A proline at the end of a strand was the most distinctive residue of this site on the target, a YlxR family protein from Actinomycetes. It shared the surface with charged strand residues, a loop and an alanine-rich helix. Every structure and outcome here came from prediction, not from experiment.

Target sequence: MVIRTCVGCRQRADKSTLVRVVARREGTEWSVLPDARGTLPGRGAYLHPSPECLDLAIRRRAFGRALRVEGRLTTDALGALFAQNQDQST

Starting minibinder, 87 residues: PLEDLPLEERRRRLRRILRRLRRGENPERAFRELGELLGSERVRRAYRRIRRMPRRRQRRAFRDVGEYIAERLLEDVERELRRRRRQ

Structure prediction before any mutation:
Amino acid sequence: MVIRTCVGCRQRADKSTLVRVVARREGTEWSVLPDARGTLPGRGAYLHPSPECLDLAIRRRAFGRALRVEGRLTTDALGALFAQNQDQST
Amino acid sequence: PLEDLPLEERRRRLRRILRRLRRGENPERAFRELGELLGSERVRRAYRRIRRMPRRRQRRAFRDVGEYIAERLLEDVERELRRRRRQ
């Protein structure tokens, strides 16, 4: 059993219950992307796969610090993955 | 829907989608195929959100988000197959 801390809620959890995320440079900014197999190189951070923990991490500006990246950072791929609300365009 | 398929067929189709996502040639199409297989509004919503991103970021997002969804489902199917073999 491997323990990691969720960067959103700051609770310790079994690594298997968290999603590893990494930063990748795309043009002039960094994208935070899920790493399903945990095999992508570089610094990772761990997050509960929930919109609550994603929102906490965004408000705390936790991704830049945890992933050790500077500059503009987007989390919209994680937002797409964890979206809870129904799209009104149905 | 995926849930109507035998577990072996679910595994086969999810593995095929994962291969297509990992090859990276057309991750948007592989993501749509995943959504069709699942019949999932959640996946259709994710597709629409990714399509609103700048074009240069969509390819990697379809691949990595799609891979996460498909890998988690495949893990569930493989766990259930192992459980049945132990009986």
């Amino acid at each position: 059993m491997v323990i990691r801390t969720c960067v959103g809620c700051r609770q310790r959890a079994d690594k298997s219950t968290l999603v590893r995320v990494v930063a990748r440079r795309e043009g002039t900014e960094w994208s935070v992307l899920p790493d399903a197999r945990g095999t992508l190189p570089g610094r990772g951070a761990y997050l509960h796969p929930s919109p609550e923990c994603l929102d906490l991490a965004i408000r705390r500006r936790a991704f830049g610090r945890a992933l050790r990246v500077e500059g503009r950072l987007t989390t919209d791929a994680l937002g797409a993955l964890f979206a809870q609300n129904q799209d009104q365009s149905t | 829907p995926l849930e109507d398929l035998p577990l072996e067929e679910r595994r086969r189709r999810l593995r095929r989608i994962l291969r297509r996502l990992r090859r990276g040639e057309n991750p948007e199409r592989a993501f749509r195929e995943l959504g069709e297989l699942l019949g999932s509004e959640r996946v259709r919503r994710a597709y629409r959100r990714i399509r609103r991103m700048p074009r240069r970021r969509q390819r990697r997002a379809f691949r990595d988000v799609g891979e996460y969804i498909a890998e988690r489902l495949l893990e569930d199917v493989e766990r259930e197959l192992r459980r049945r073999r132990r009986q």

The binder made most of its contacts through helix 4. Its Y68 lay against target V19, P34, A36 and L81, with binder V65 and I69 also on L81, while R56, R57 and R60 reached the target's acidic side chains.

## Round 1: D64P/Y68G

Should the binder carry D64P/Y68G, its affinity was predicted to fall steeply. The proline rested on target L33 and P34, but the glycine only grazed A36 and L81. Losing the aromatic ring probably left this patch uncovered, and both new residues tend to destabilize a helix. The starting design remained the running best.

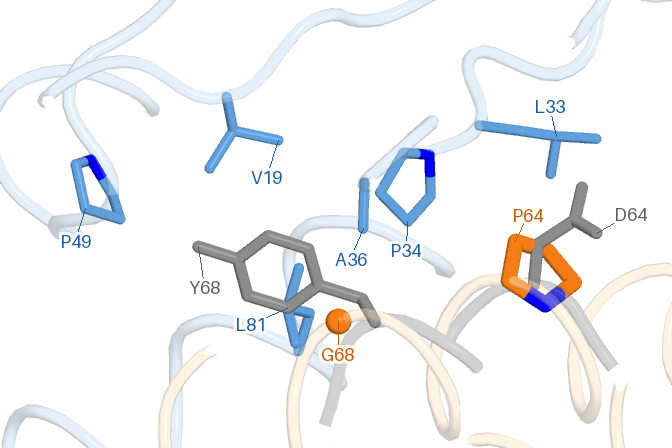
Y68G and D64P near target V19, L33, P34, A36 and L81, with old side chains gray, new ones orange and target residues blue. Here and below, any dashes link polar atoms that lie close in one sampled model; a bond that most other predictions lack is treated as absent in the text.

## Round 2: R52S/A61V

Relative to the running best, R52S/A61V was predicted to bind better. Position 52, in helix 3, had no lasting contact before or after. In helix 4, A61 had only brushed target L33 and A77, whereas valine sat against D76. The binder shifted, bringing its R45 onto target Q84 and its R60 into a salt bridge with E29. Binder R22 left the like-charged target R37, although R63 approached target R24. Valine may have filled spare room, but neither mutation was tested alone. Both were carried forward.

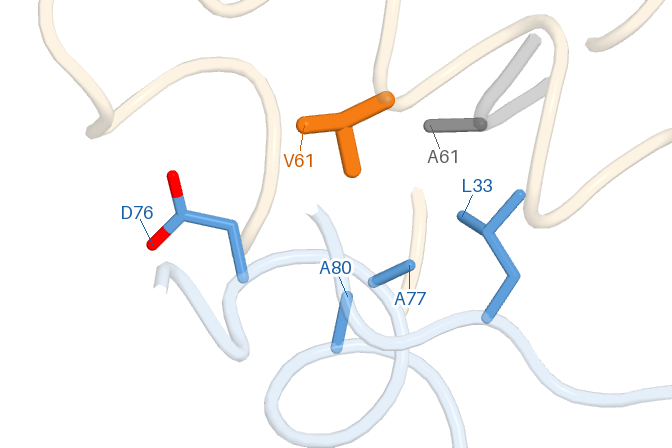
A61V beside target L33, D76, A77 and A80.

## Round 3: R57N/V65M

Predicted binding, given R57N/V65M, dropped sharply. In helix 4, R57 had formed salt bridges with target E29 and D76 and a hydrogen bond to T74, while V65 lay on A77. The variant could not be placed reliably, so lost charge and crowding by methionine were only plausible causes.

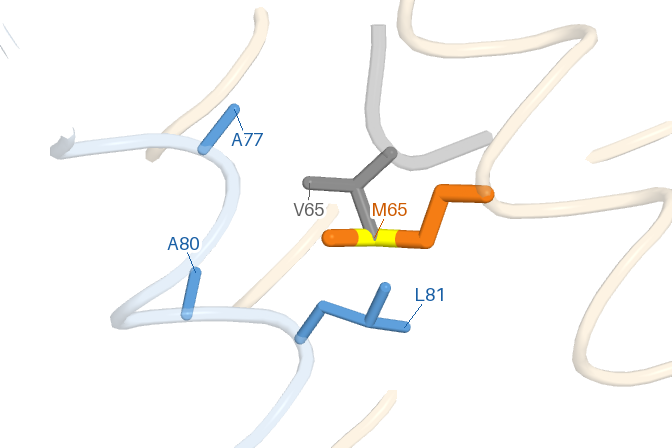
V65M with target A77, A80 and L81.

## Round 4: R63G/D64E

With R63G/D64E in helix 4, affinity was expected to fall a long way. Glycine relieved the like-charge approach to target R24 but gave up a salt bridge with E26. Binder D64 had paired with target R24 and leaned on L33; the longer glutamate merely skimmed L33 and P34 in a shifted pose. Keeping the charge did not keep the pairing, and glycine may also have loosened the helix.

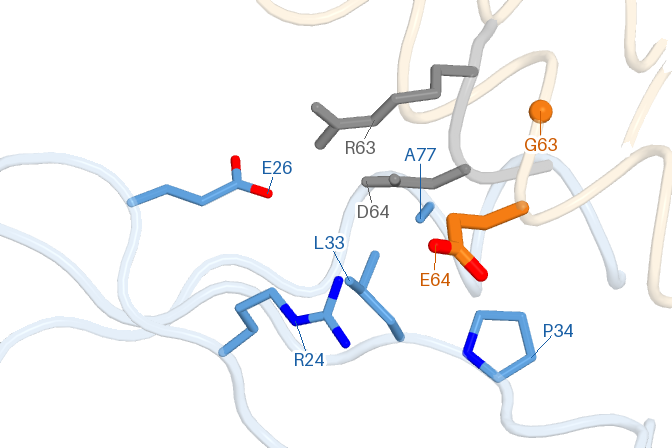
D64E and R63G near target R24, E26, L33 and P34.

## Round 5: R45L/Y68L

Against the running best, R45L/Y68L was modelled as binding far worse. In helix 3, leucine traded the hydrogen bond from R45 to the backbone of target Q84 for contact with A83. Binder L68 kept target V19, A36 and L81 but lost P34 and D35, and the pose moved. Leucine seemed too short to span the tyrosine's patch, though either mutation could have contributed.

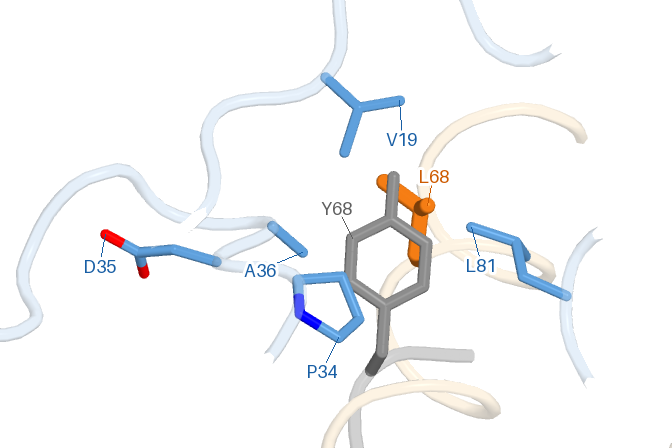
Y68L among target V19, P34, D35, A36 and L81.

## Round 6: R42V/Y68D

Computed binding, given R42V/Y68D, dropped heavily. Position 42, in helix 3, held no stable contact either way. Aspartate at 68 touched target P34 and hydrogen-bonded to the A36 backbone, but abandoned V19, D35 and L81. A small charged group was probably poor cover for this largely nonpolar surface.

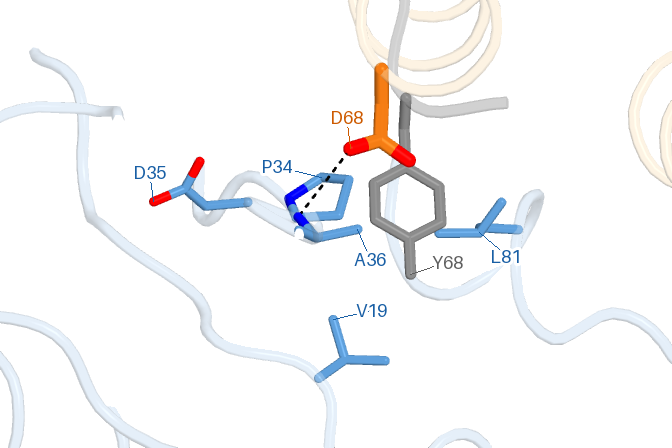
Y68D with target V19, P34, D35, A36 and L81.

## Round 7: V43I/Y68L

Should the binder carry V43I/Y68L, its affinity was predicted to fall greatly. V43, in helix 3, had not engaged the target, and the variant had no trustworthy placement from which to read contacts. A repeat loss with a different partner mutation pointed toward Y68L without isolating it.

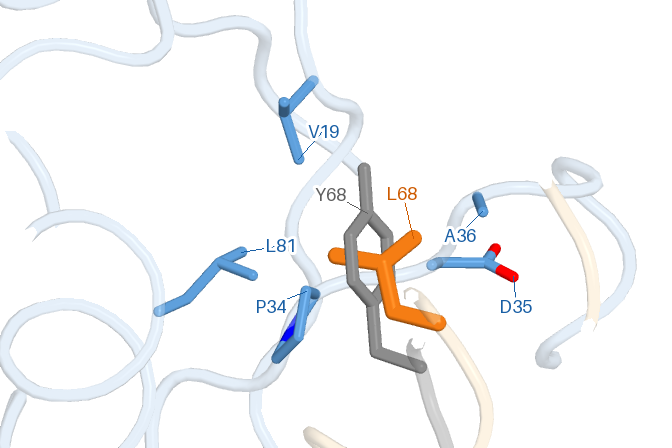
Y68L beside target V19, P34, D35, A36 and L81.

## Round 8: I50Y/M53H

Relative to the running best, I50Y/M53H was expected to bind much worse. Binder I50, in helix 3, had rested on target A80, and M53, in the following loop, on D76. The rings may have fitted these places poorly, but the pose was too uncertain to show why.

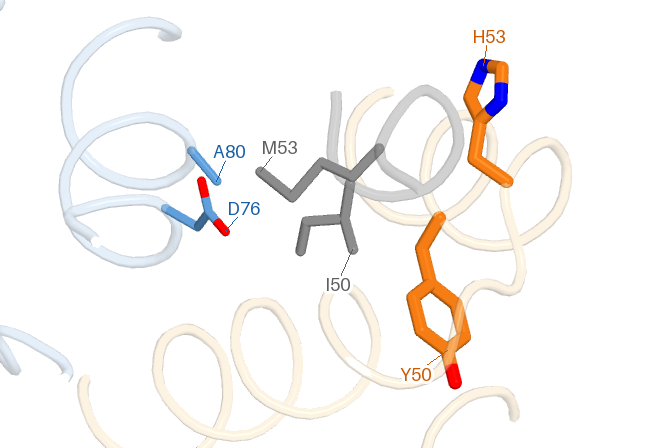
I50Y and M53H near target D76 and A80, with the variant laid onto the earlier design's pose.

## Round 9: V65I/R72I

Modelled binding, given V65I/R72I, dropped steeply. In helix 4, I65 added target P34 and L81 to the valine's contact with A77, and I72 stayed on A36. Elsewhere, binder V61 left target D76, and binder R63 and E78 lost their salt bridges to E26 and R37. The local contacts did not explain the result; those more distant losses might.

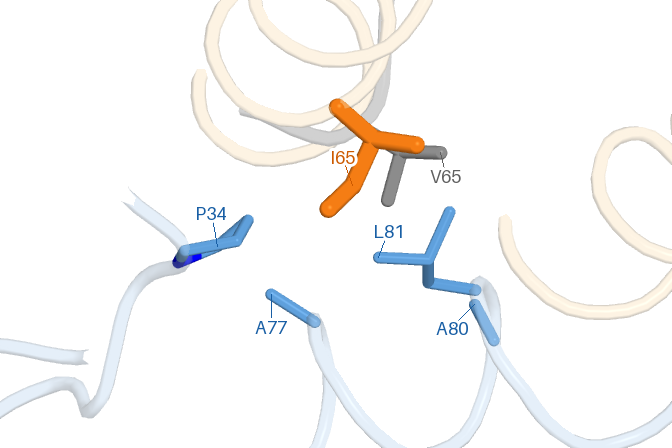
V65I among target P34, A77, A80 and L81.

## Round 10: E71K/R72A

With E71K/R72A in helix 4, affinity was predicted to fall sharply. E71 had brushed target A36 and R37, and R72 had lain on A36; neither replacement held any contact. Binder E78 also lost its salt bridge to target R37. Alanine probably lacked the reach, while lysine put a positive charge near an already positive loop residue.

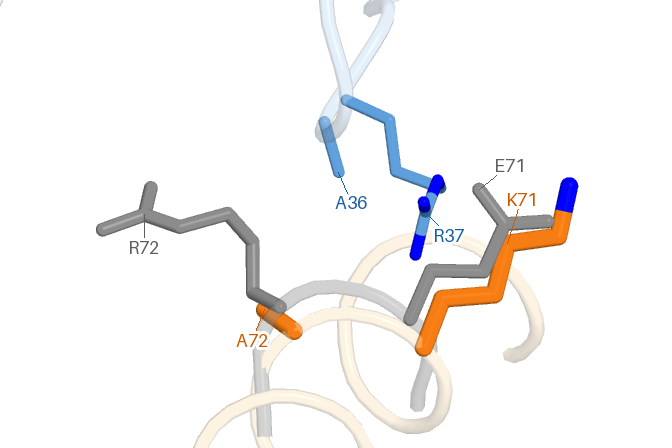
E71K and R72A near target A36 and R37.

## Round 11: E41D/E75M

Compared with the running best, E41D/E75M was predicted to bind better. Position 41, in helix 3, stayed out of the interface. In helix 4, E75 had hardly met target A36 and R37, but methionine settled against both, plausibly because its flexible nonpolar chain suited the alanine methyl and the arginine's aliphatic stem. Binder E71 also closed onto target R37, while R57 lost its bridge to E29. The contacts suggested M75 as the cause, although it was not isolated. Both mutations joined the running best.

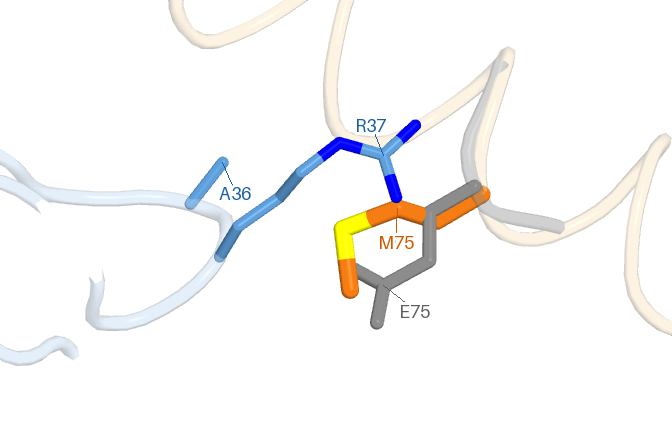
E75M beside target A36 and R37.

## Round 12: R57M/E71R

Predicted binding, given R57M/E71R, dropped a long way. Methionine at 57 lay on target E26 instead of pairing with D76. Arginine at 71 still touched target A36 and R37, but turned a salt bridge with R37 into a meeting of like charges. The binder shifted, probably because charge pairing had suffered at separate points along helix 4.

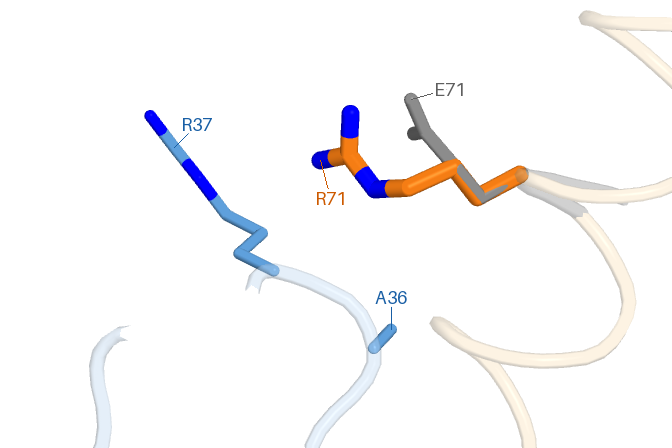
E71R near target A36 and R37, with the old binder laid onto the new pose.

## Round 13: A46D/R57Q

Should the binder carry A46D/R57Q, its affinity was expected to fall. Position 46, in helix 3, only grazed target A80 in either form. Glutamine at 57 reduced the salt bridge with target D76 to a glancing contact, and binder R45 and R49 lost their hydrogen bonds to the target backbone. Both the missing positive charge and a disturbed helix 3 could have mattered.

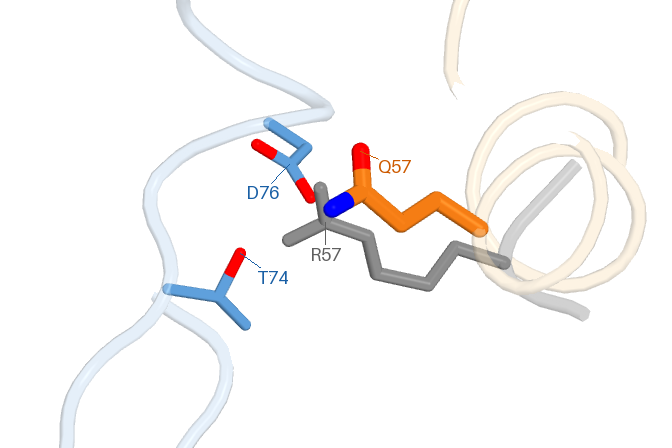
R57Q with target T74 and D76.

## Round 14: Y68R/L74Q

Relative to the running best, Y68R/L74Q was computed to bind far worse. Arginine reached target V19 and L81 but not P34, D35 or A36, and the pose changed. Further along helix 4, glutamine lost the faint contact of L74 with target R37. Length alone apparently could not replace the tyrosine's broad, flat ring.

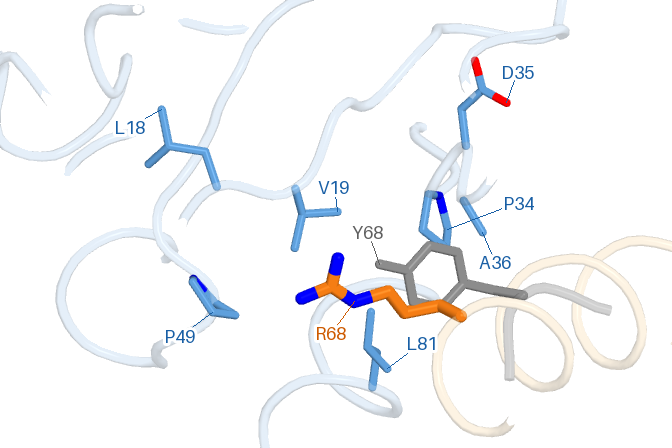
Y68R among target V19, P34, D35, A36 and L81.

## Round 15: R49K/I50Y

Modelled binding, given R49K/I50Y, dropped heavily. In helix 3, R49 had covered target G79 and A80 and hydrogen-bonded to the G79 backbone; lysine only brushed A83. Tyrosine stayed on target A80 and gained hydrogen bonds to the G79 and A80 backbone, while binder R45 lost its bond to A83. The new bonds seemingly did not repay the loss of arginine or the cost of a bulkier ring.

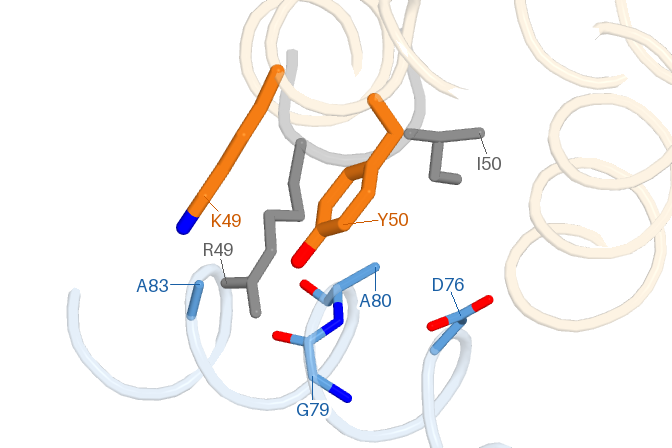
R49K and I50Y near target D76, G79, A80 and A83.

## Round 16: D64N/E71L

With D64N/E71L, affinity was predicted to fall. Asparagine kept target L33 and replaced a like-charge approach to E26 with a hydrogen bond, but lost the salt bridge to R24. Leucine kept target A36 and R37 but could not pair with the arginine's charge. Since the packing survived, the lost salt bridges were the likeliest explanation.

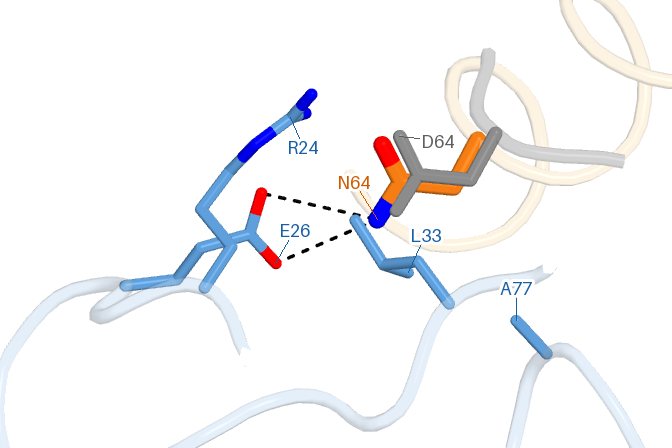
D64N beside target R24, E26, L33 and A77.

## Round 17: R57K/R60T

Against the running best, R57K/R60T was predicted to bind about the same. Lysine preserved the salt bridge with target D76, while threonine gave up those of R60 with E26 and E29 and scarcely reached E26. This suggested that positive charge was what counted at 57, and that the pairings at 60 were dispensable. The mutations were not kept.

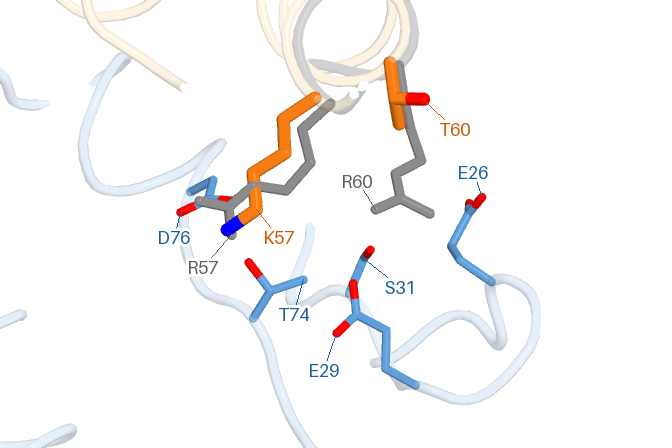
R60T and R57K near target E26, E29, T74 and D76.

## The overall best

The best design came from round 11. It carried E41D/R52S/A61V/E75M and was predicted to bind better than the start, with a confidently modelled interface.

Final sequence: PLEDLPLEERRRRLRRILRRLRRGENPERAFRELGELLGSDRVRRAYRRIRSMPRRRQRRVFRDVGEYIAERLLMDVERELRRRRRQ

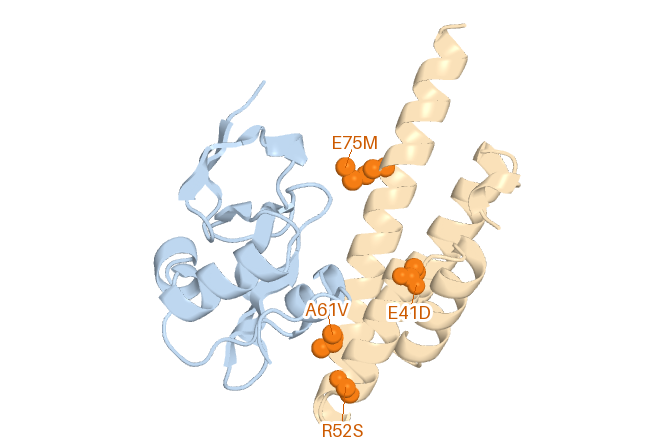
The whole final complex, with the target pale blue, the binder pale orange and side chains that differ from the start as orange spheres.

## What this target wants

The predictions favored a binder whose helix 4 laid Y68 across target V19, P34, D35, A36 and L81. They also favored complementary charges along that helix: arginine or lysine at 57 for target D76, aspartate at 64 for target R24, and glutamate at 71 and 78 for target R37. The preferred packing used valines at binder 61 and 65, with R72 and M75 on the target loop around A36. From helix 3, R45 and R49 hydrogen-bonded to the target backbone and I50 covered target A80. Binder position 60 appeared more forgiving.

Because mutations came in pairs, these assignments remained inferences. The predictions disfavored designs that replaced Y68, put glycine or proline in helix 4, enlarged binder residues 50 or 65, or removed the matching charge at 57, 64 or 71.